The target is a sporulation protein from Bacillaceae.

Target sequence: MNTMISDYVSRINIGTPKVKIIINKTTFFQGEMLEGTIHIVGGLFRTKVKRYDIEFIGRDQESGKEHIYNERVVYSTLVCKRSEKNVLPFCLKISEDLPIHLQYVIRCRVVLENIEDFEEEYPVTIKFLMR

Starting minibinder sequence: MSEKKFAKEKISPKAFKIPKELIEKLNEIFEEILKEKGFEFNVLLYVFKKGDDYYVTLGFQPDVSEETVKKIFEALKEANEKLEAEQ

The two are predicted to dock like this:
Amino acid sequence: MNTMISDYVSRINIGTPKVKIIINKTTFFQGEMLEGTIHIVGGLFRTKVKRYDIEFIGRDQESGKEHIYNERVVYSTLVCKRSEKNVLPFCLKISEDLPIHLQYVIRCRVVLENIEDFEEEYPVTIKFLMR
Amino acid sequence: MSEKKFAKEKISPKAFKIPKELIEKLNEIFEEILKEKGFEFNVLLYVFKKGDDYYVTLGFQPDVSEETVKKIFEALKEANEKLEAEQ
Repeated sequence: MNTMISDYVSRINIGTPKVKIIINKTTFFQGEMLEGTIHIVGGLFRTKVKRYDIEFIGRDQESGKEHIYNERVVYSTLVCKRSEKNVLPFCLKISEDLPIHLQYVIRCRVVLENIEDFEEEYPVTIKFLMR
Repeated sequence: MSEKKFAKEKISPKAFKIPKELIEKLNEIFEEILKEKGFEFNVLLYVFKKGDDYYVTLGFQPDVSEETVKKIFEALKEANEKLEAEQ
């Protein structure tokens, strides 16, 4: 019973869009341009891509607070057809005057119509120029 | 298997200022404009903030002609002028 249900659920999950995000590198200087692409493969049903958000976040390990230093929001009229491959570009400037000792991440969110948002974080290393 | 790739070389160099309250409706607004003008391609709407103002630039697939890009930009300008007149 459980094995058959698990197999059935796995096959149903194949029918949803697959999202993969690629960022050009993991280490940046302040002020440098981060570039990336979002790769979406359509599932069994047409799915509208409403927007995608890219956030550059500093996380204070001591307090746990997050600070959004920059963000890019891209709205879209794109409809992903069955099995269709789409590549969406994005870019974001790594902010200047960043505090030392924060944990920095890029948080990417893809908002699809009638489907739970795809969201992932990607750690990045910020190089600070030494005097 | 078909593949759509958006290229930055087809991004309009002109940014269009948009009221903050319309940002959440951008995809619906553009879907309607494209449908009314008979265009069957998709656009990306790059939103950025400069000072207290919000701006939008457009991203197109490489096969969209320069003439068509110009027509879309003109349609957007016309739509914005109508919104300002309705204030």

All structures and outcomes here were computed, so every statement about binding is a prediction rather than a measurement.

The first mutant was A7->I/E24->K. Binder A7, in the first strand, had no steady target contact, and E24, in the first helix, only grazed target Y75. Predicted affinity increased, making this the current lead. Neither new side chain added a contact, so the interface offers no clear explanation.

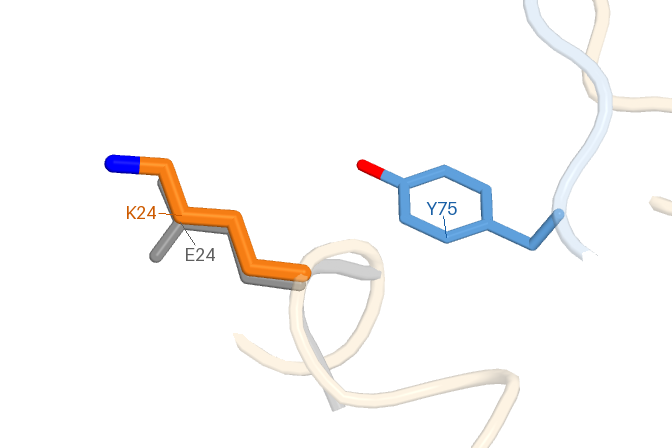
E24->K near target Y75, with the old side chain gray, the new one orange and target residues blue. The close-ups each come from a single predicted structure, whose polar contacts are dashed; the text counts only contacts that most of the models share.

In S2->D/E31->R/N42->G/V47->T, S2 had brushed target K85, and E31 had formed a salt bridge with target K48. Loop residue N42 had touched target T77 and L78, and V47, in the second strand, target V73 and Y75. The predicted loss was large, with no reliable binding pose. Arginine facing K48 may have turned attraction into repulsion, although any of the four substitutions could have contributed.

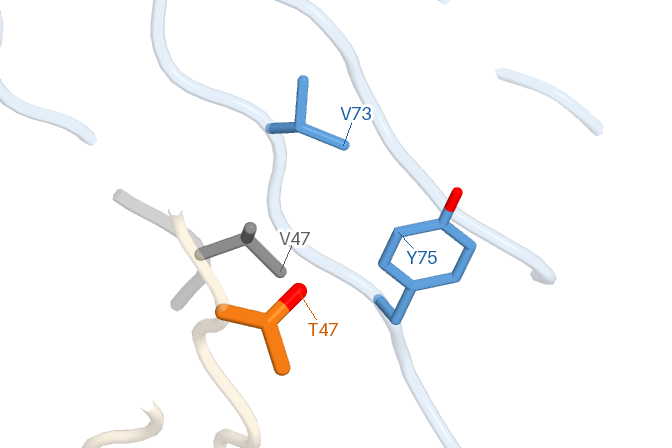
V47->T overlaid on the earlier pose, with target V73 and Y75.

N42->F/L44->F replaced the hydrogen bond partner of target T77 and a second-strand leucine resting on target S76 and L88. It was predicted to be very damaging. Both rings found contacts, but the binder shifted and K4 lost its backbone hydrogen bond to target K85. The added bulk may have disturbed the strand pairing.

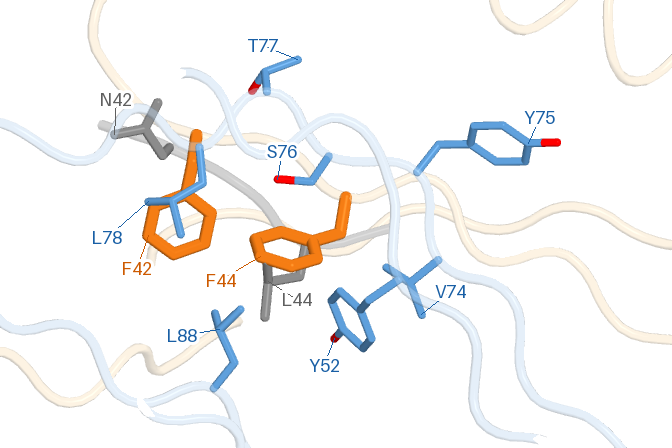
N42->F and L44->F beside target V74, S76, L78 and L88.

N42->P/V47->G changed the same loop asparagine, along with the valine lying against target V73 and Y75. A large predicted gain made it the current lead. P42 touched target L78, G47 kept the backbone hydrogen bond to V73, and binder K20 gained a salt bridge with target E71, though some contacts with target V87 and Y75 were lost. Proline may have stiffened the loop, or glycine let the strands settle closer.

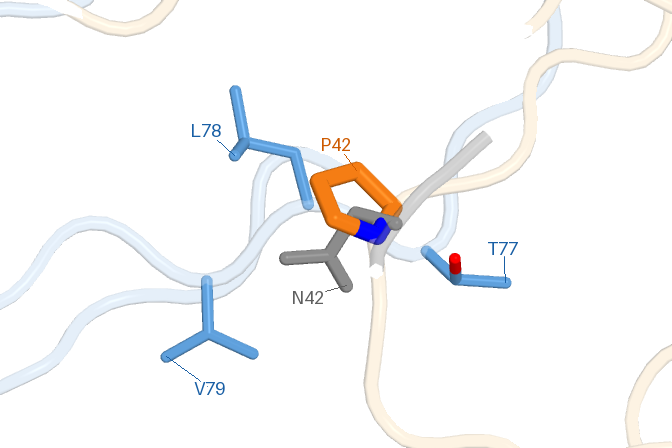
N42->P beside target T77, L78 and V79.

L45->K/Y46->I altered the middle of the second strand, where L45 met target Y75 through both backbone and side chain and Y46 lay against target V74. Predicted affinity fell sharply, and the complex could not be modelled with confidence. A charged side chain was probably a poor partner for the Y75 ring.

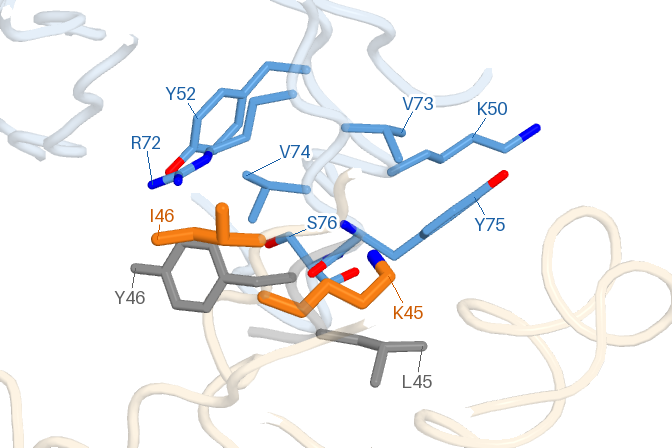
L45->K and Y46->I overlaid on the earlier pose, with target V74 and Y75.

In F6->I/L45->I, F6 had only skimmed target V87, while L45 had rested on target Y75. The result was a large predicted loss and an uncertain pose. Isoleucine is hydrophobic but branches next to the backbone, so shape may matter at 45, though F6->I could also have been responsible.

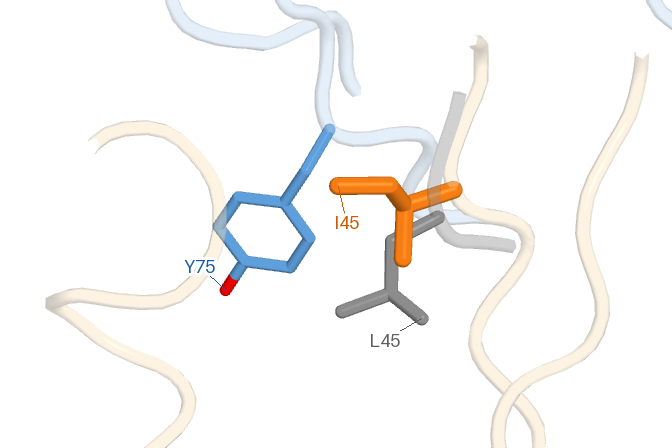
L45->I beside target Y75.

L34->A/L44->T shortened two leucines, the first at the edge of target T77 and the second against target V74 and S76. It was predicted to be highly damaging, leaving no dependable pose. Lost hydrophobic packing, at the interface or within the binder, was a possible cause.

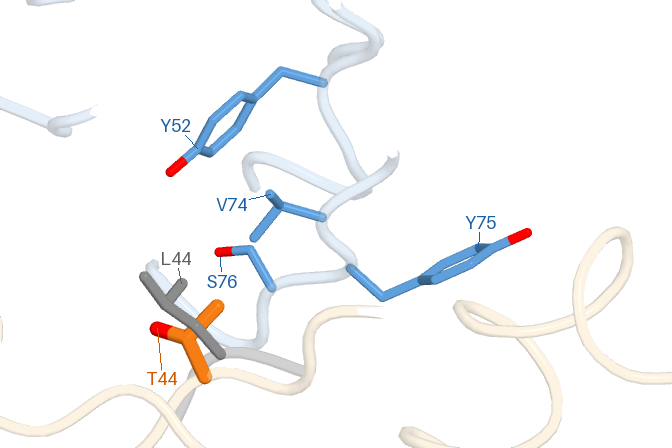
L44->T overlaid on the earlier pose, with target V74 and S76.

K4->R/K20->R/E31->P changed a lysine near the like-charged target K85 and the two helix residues that formed salt bridges with target E71 and K48. Predicted affinity dropped steeply. Both bridges disappeared, even though R20 kept the positive charge, and proline may also have distorted the helix.

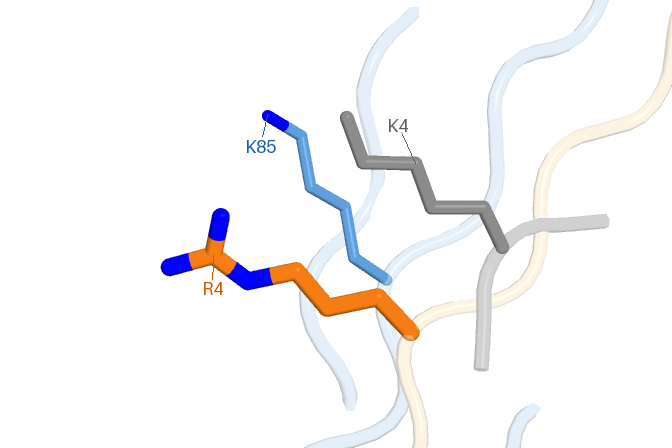
K4->R near target K85.

In K4->E/I7->V/P42->E, K4 had sat near target K85, I7 had paired with the backbone of target V87 and touched L88, and P42 had contacted target L78. A large loss was predicted. E4 lay against V87 without bridging to K85, E42 still reached L78, and V7 lost the backbone hydrogen bond. Weaker pairing of the first strand may have outweighed any relief of repulsion.

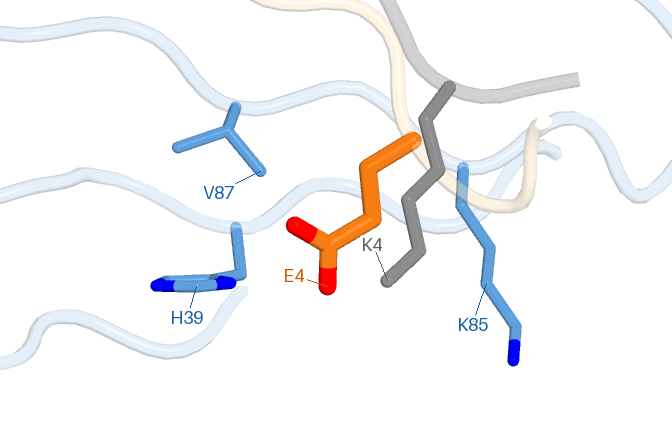
K4->E with target H39, K85 and V87.

K4->L/E31->D removed the charge near target K85 and shortened the partner of target K48. This was predicted to be strongly damaging. L4 touched target V87 and D31 kept its salt bridge, but binder K20 lost its bridge to target E71. The local contacts did little to explain so large an effect.

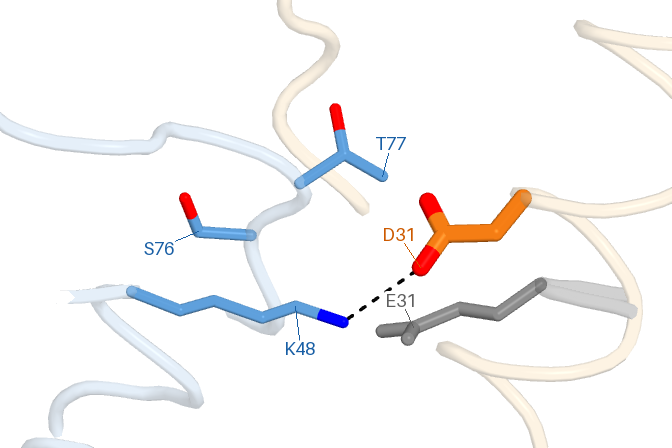
E31->D with target K48, S76 and T77.

P42->S/L45->D replaced residues that lay against target L78 and Y75, respectively. The predicted loss was large, and no convincing pose emerged. Aspartate is short, charged and unfavorable in strands, so it probably served Y75 poorly.

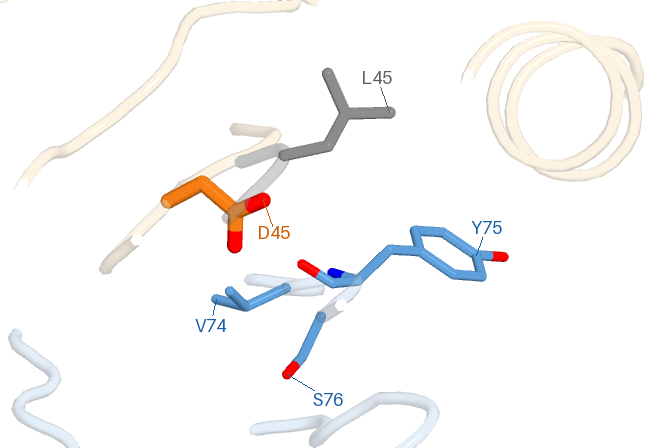
L45->D overlaid on the earlier pose, with target V74, Y75 and S76.

P42->N/L45->K/F48->Y changed those two contacts and a phenylalanine just within reach of target R72. Predicted affinity decreased greatly, and the binder's placement was unreliable. Since N42 had been compatible with earlier leads, suspicion fell mainly on the recurring lysine at 45.

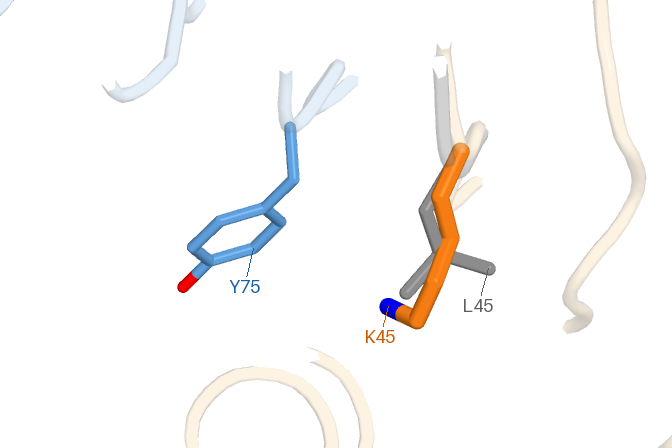
L45->K beside target Y75.

In K20->H/V43->Y, K20 had bridged to target E71, and V43 had held target T77 through backbone hydrogen bonds. A large predicted loss followed. Y43 kept those bonds and added packing on T77, while H20 made only a hydrogen bond to E71. Mostly neutral histidine may have been a weak substitute for lysine.

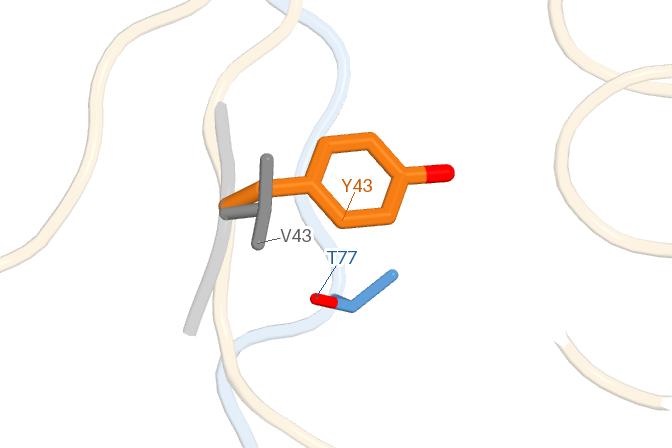
V43->Y beside target T77.

K4->F/N27->L/V43->A/F48->T changed residues near or touching target K85, Y75, T77 and R72, respectively. It was predicted to be severely damaging. F4 reached target L78, L27 and A43 kept their contacts, and T48 formed a hydrogen bond to R72. The bridge from binder K20 to target E71 vanished again, perhaps reflecting a less favorable fit overall.

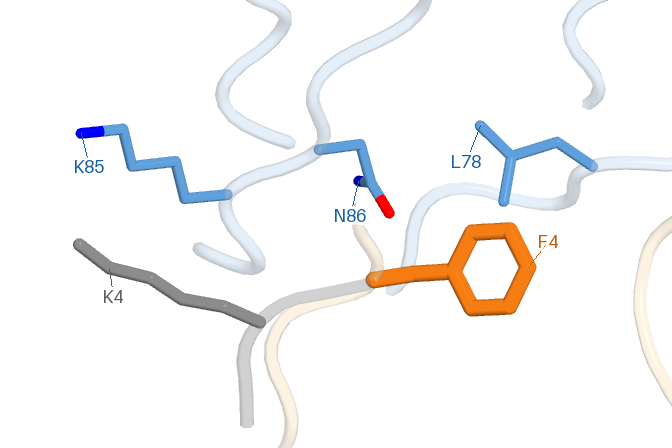
K4->F with target L78, K85 and N86, the old binder overlaid on the new pose.

In F41->E/L44->S/Y46->D, loop residue F41 had grazed target T77, L44 had covered target V74 and S76, and Y46 had touched V74. The mutant was predicted to be advantageous and became the current lead. D46 formed a salt bridge with target R72, and binder F48 now rested on that arginine. The charge pairing may have more than compensated for S44 losing V74.

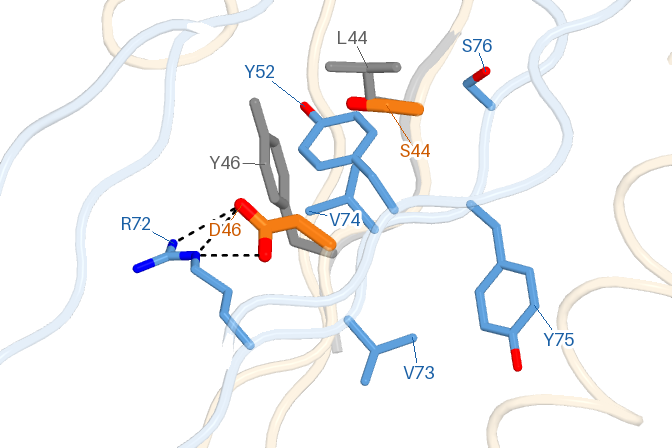
L44->S and Y46->D with target R72, V74 and S76.

P13->G/K14->S/L22->D/S44->L changed three residues without steady target contacts and the serine touching target S76. Predicted affinity rose, and this became the current lead. The restored L44 reached target V74, S76 and L88. Filling that largely hydrophobic patch was the likeliest reason, although the substitution was not tested alone.

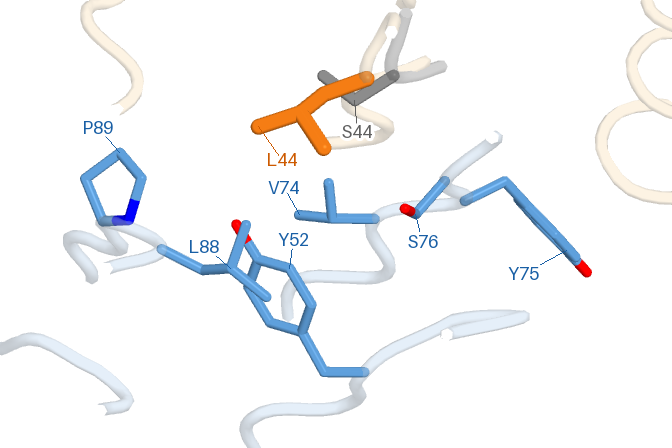
S44->L with target V74, S76 and L88.

In K25->R/L45->F/F48->W, K25 had no steady target contact, L45 lay on target Y75 and F48 on target R72. The substitutions were predicted to be tolerated, with no clear gain, so the current lead stayed. Both new rings kept their partners, though binder I23 and Y54 lost contacts. Phenylalanine presumably supplied the hydrophobic reach that Y75 needed.

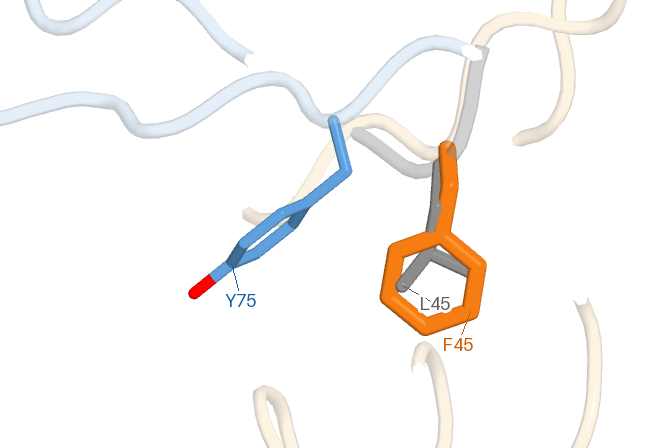
L45->F beside target Y75.

In E3->M/D46->Y/G47->L/K49->F, E3 had touched target K85 and V87, D46 had bridged to target R72, G47 had paired with target V73, and K49 had skirted target Y69 to E71. Predicted affinity decreased. M3 kept its contacts, and Y46, L47 and F49 met target V74, V73 and N70. This packing apparently did not make up for losing the R72 bridge and the contacts between binder Y54 and target E71.

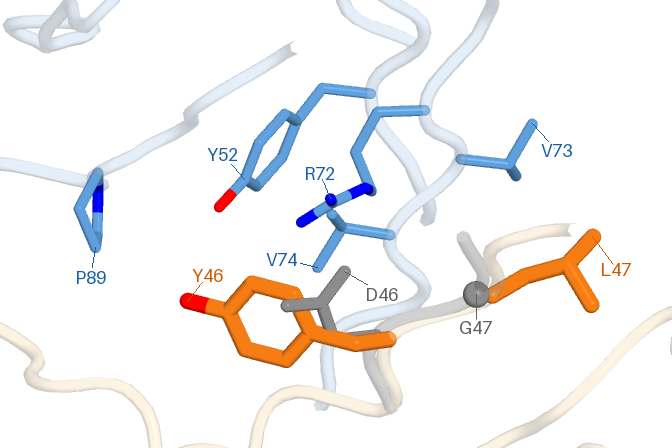
D46->Y and G47->L with target R72, V73 and V74.

F48->W/D52->K changed the ring on target R72 and a loop residue with no steady target contact. Predicted affinity was essentially unchanged, and the current lead was kept. W48 still lay against R72, suggesting that either aromatic side chain suited the arginine.

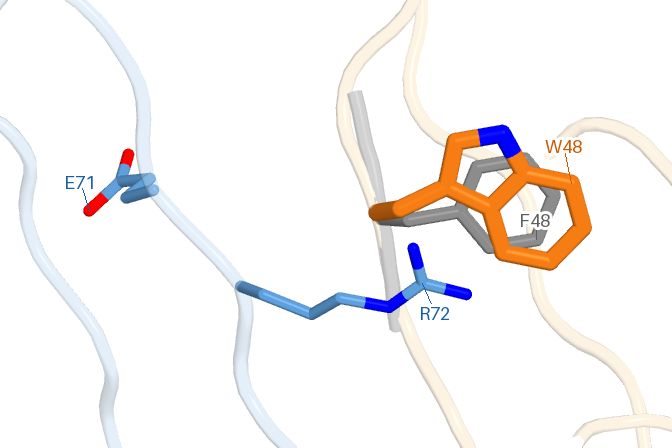
F48->W with target E71 and R72.

The best design was therefore the lead produced by P13->G/K14->S/L22->D/S44->L. It had a confidently modelled interface and a large predicted gain over the start.

Final sequence: MSEKKFIKEKISGSAFKIPKEDIKKLNEIFEEILKEKGFEEPVLLDGFKKGDDYYVTLGFQPDVSEETVKKIFEALKEANEKLEAEQ

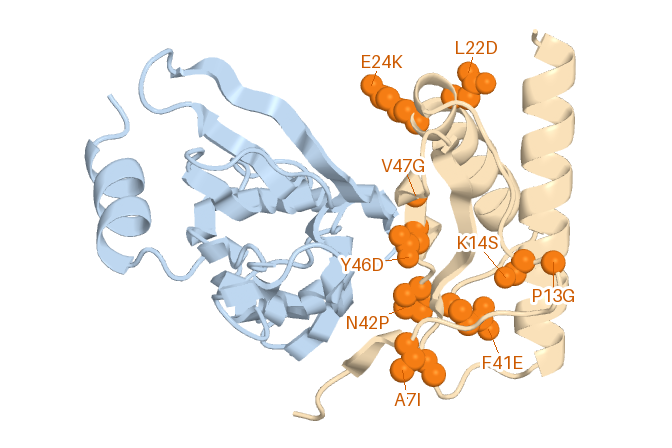
The final complex, with the target pale blue, the binder pale orange and side chains that differ from the start as orange spheres.

Overall, the predictions favor a binder that pairs its backbone with two stretches of the target: binder 43, 45 and 47 with target T77, Y75 and V73, and binder 4 and 6 with target K85 and V87. They favor leucine at 44 for target V74, S76 and L88, and leucine or phenylalanine at 45 for Y75. Proline at 42 and glycine at 47 were favored as a pair.

Around this core, the models prefer complementary charges: binder K20 for target E71, E31 for target K48 and D46 for target R72, with phenylalanine or tryptophan at 48 also lying against R72.

The predictions argue against charged residues or isoleucine at 45, phenylalanines at both 42 and 44, and giving up the salt bridges. Every mutant that replaced binder K4 also suffered a large predicted loss. Because substitutions always came in groups, these preferences remain inferences about individual positions.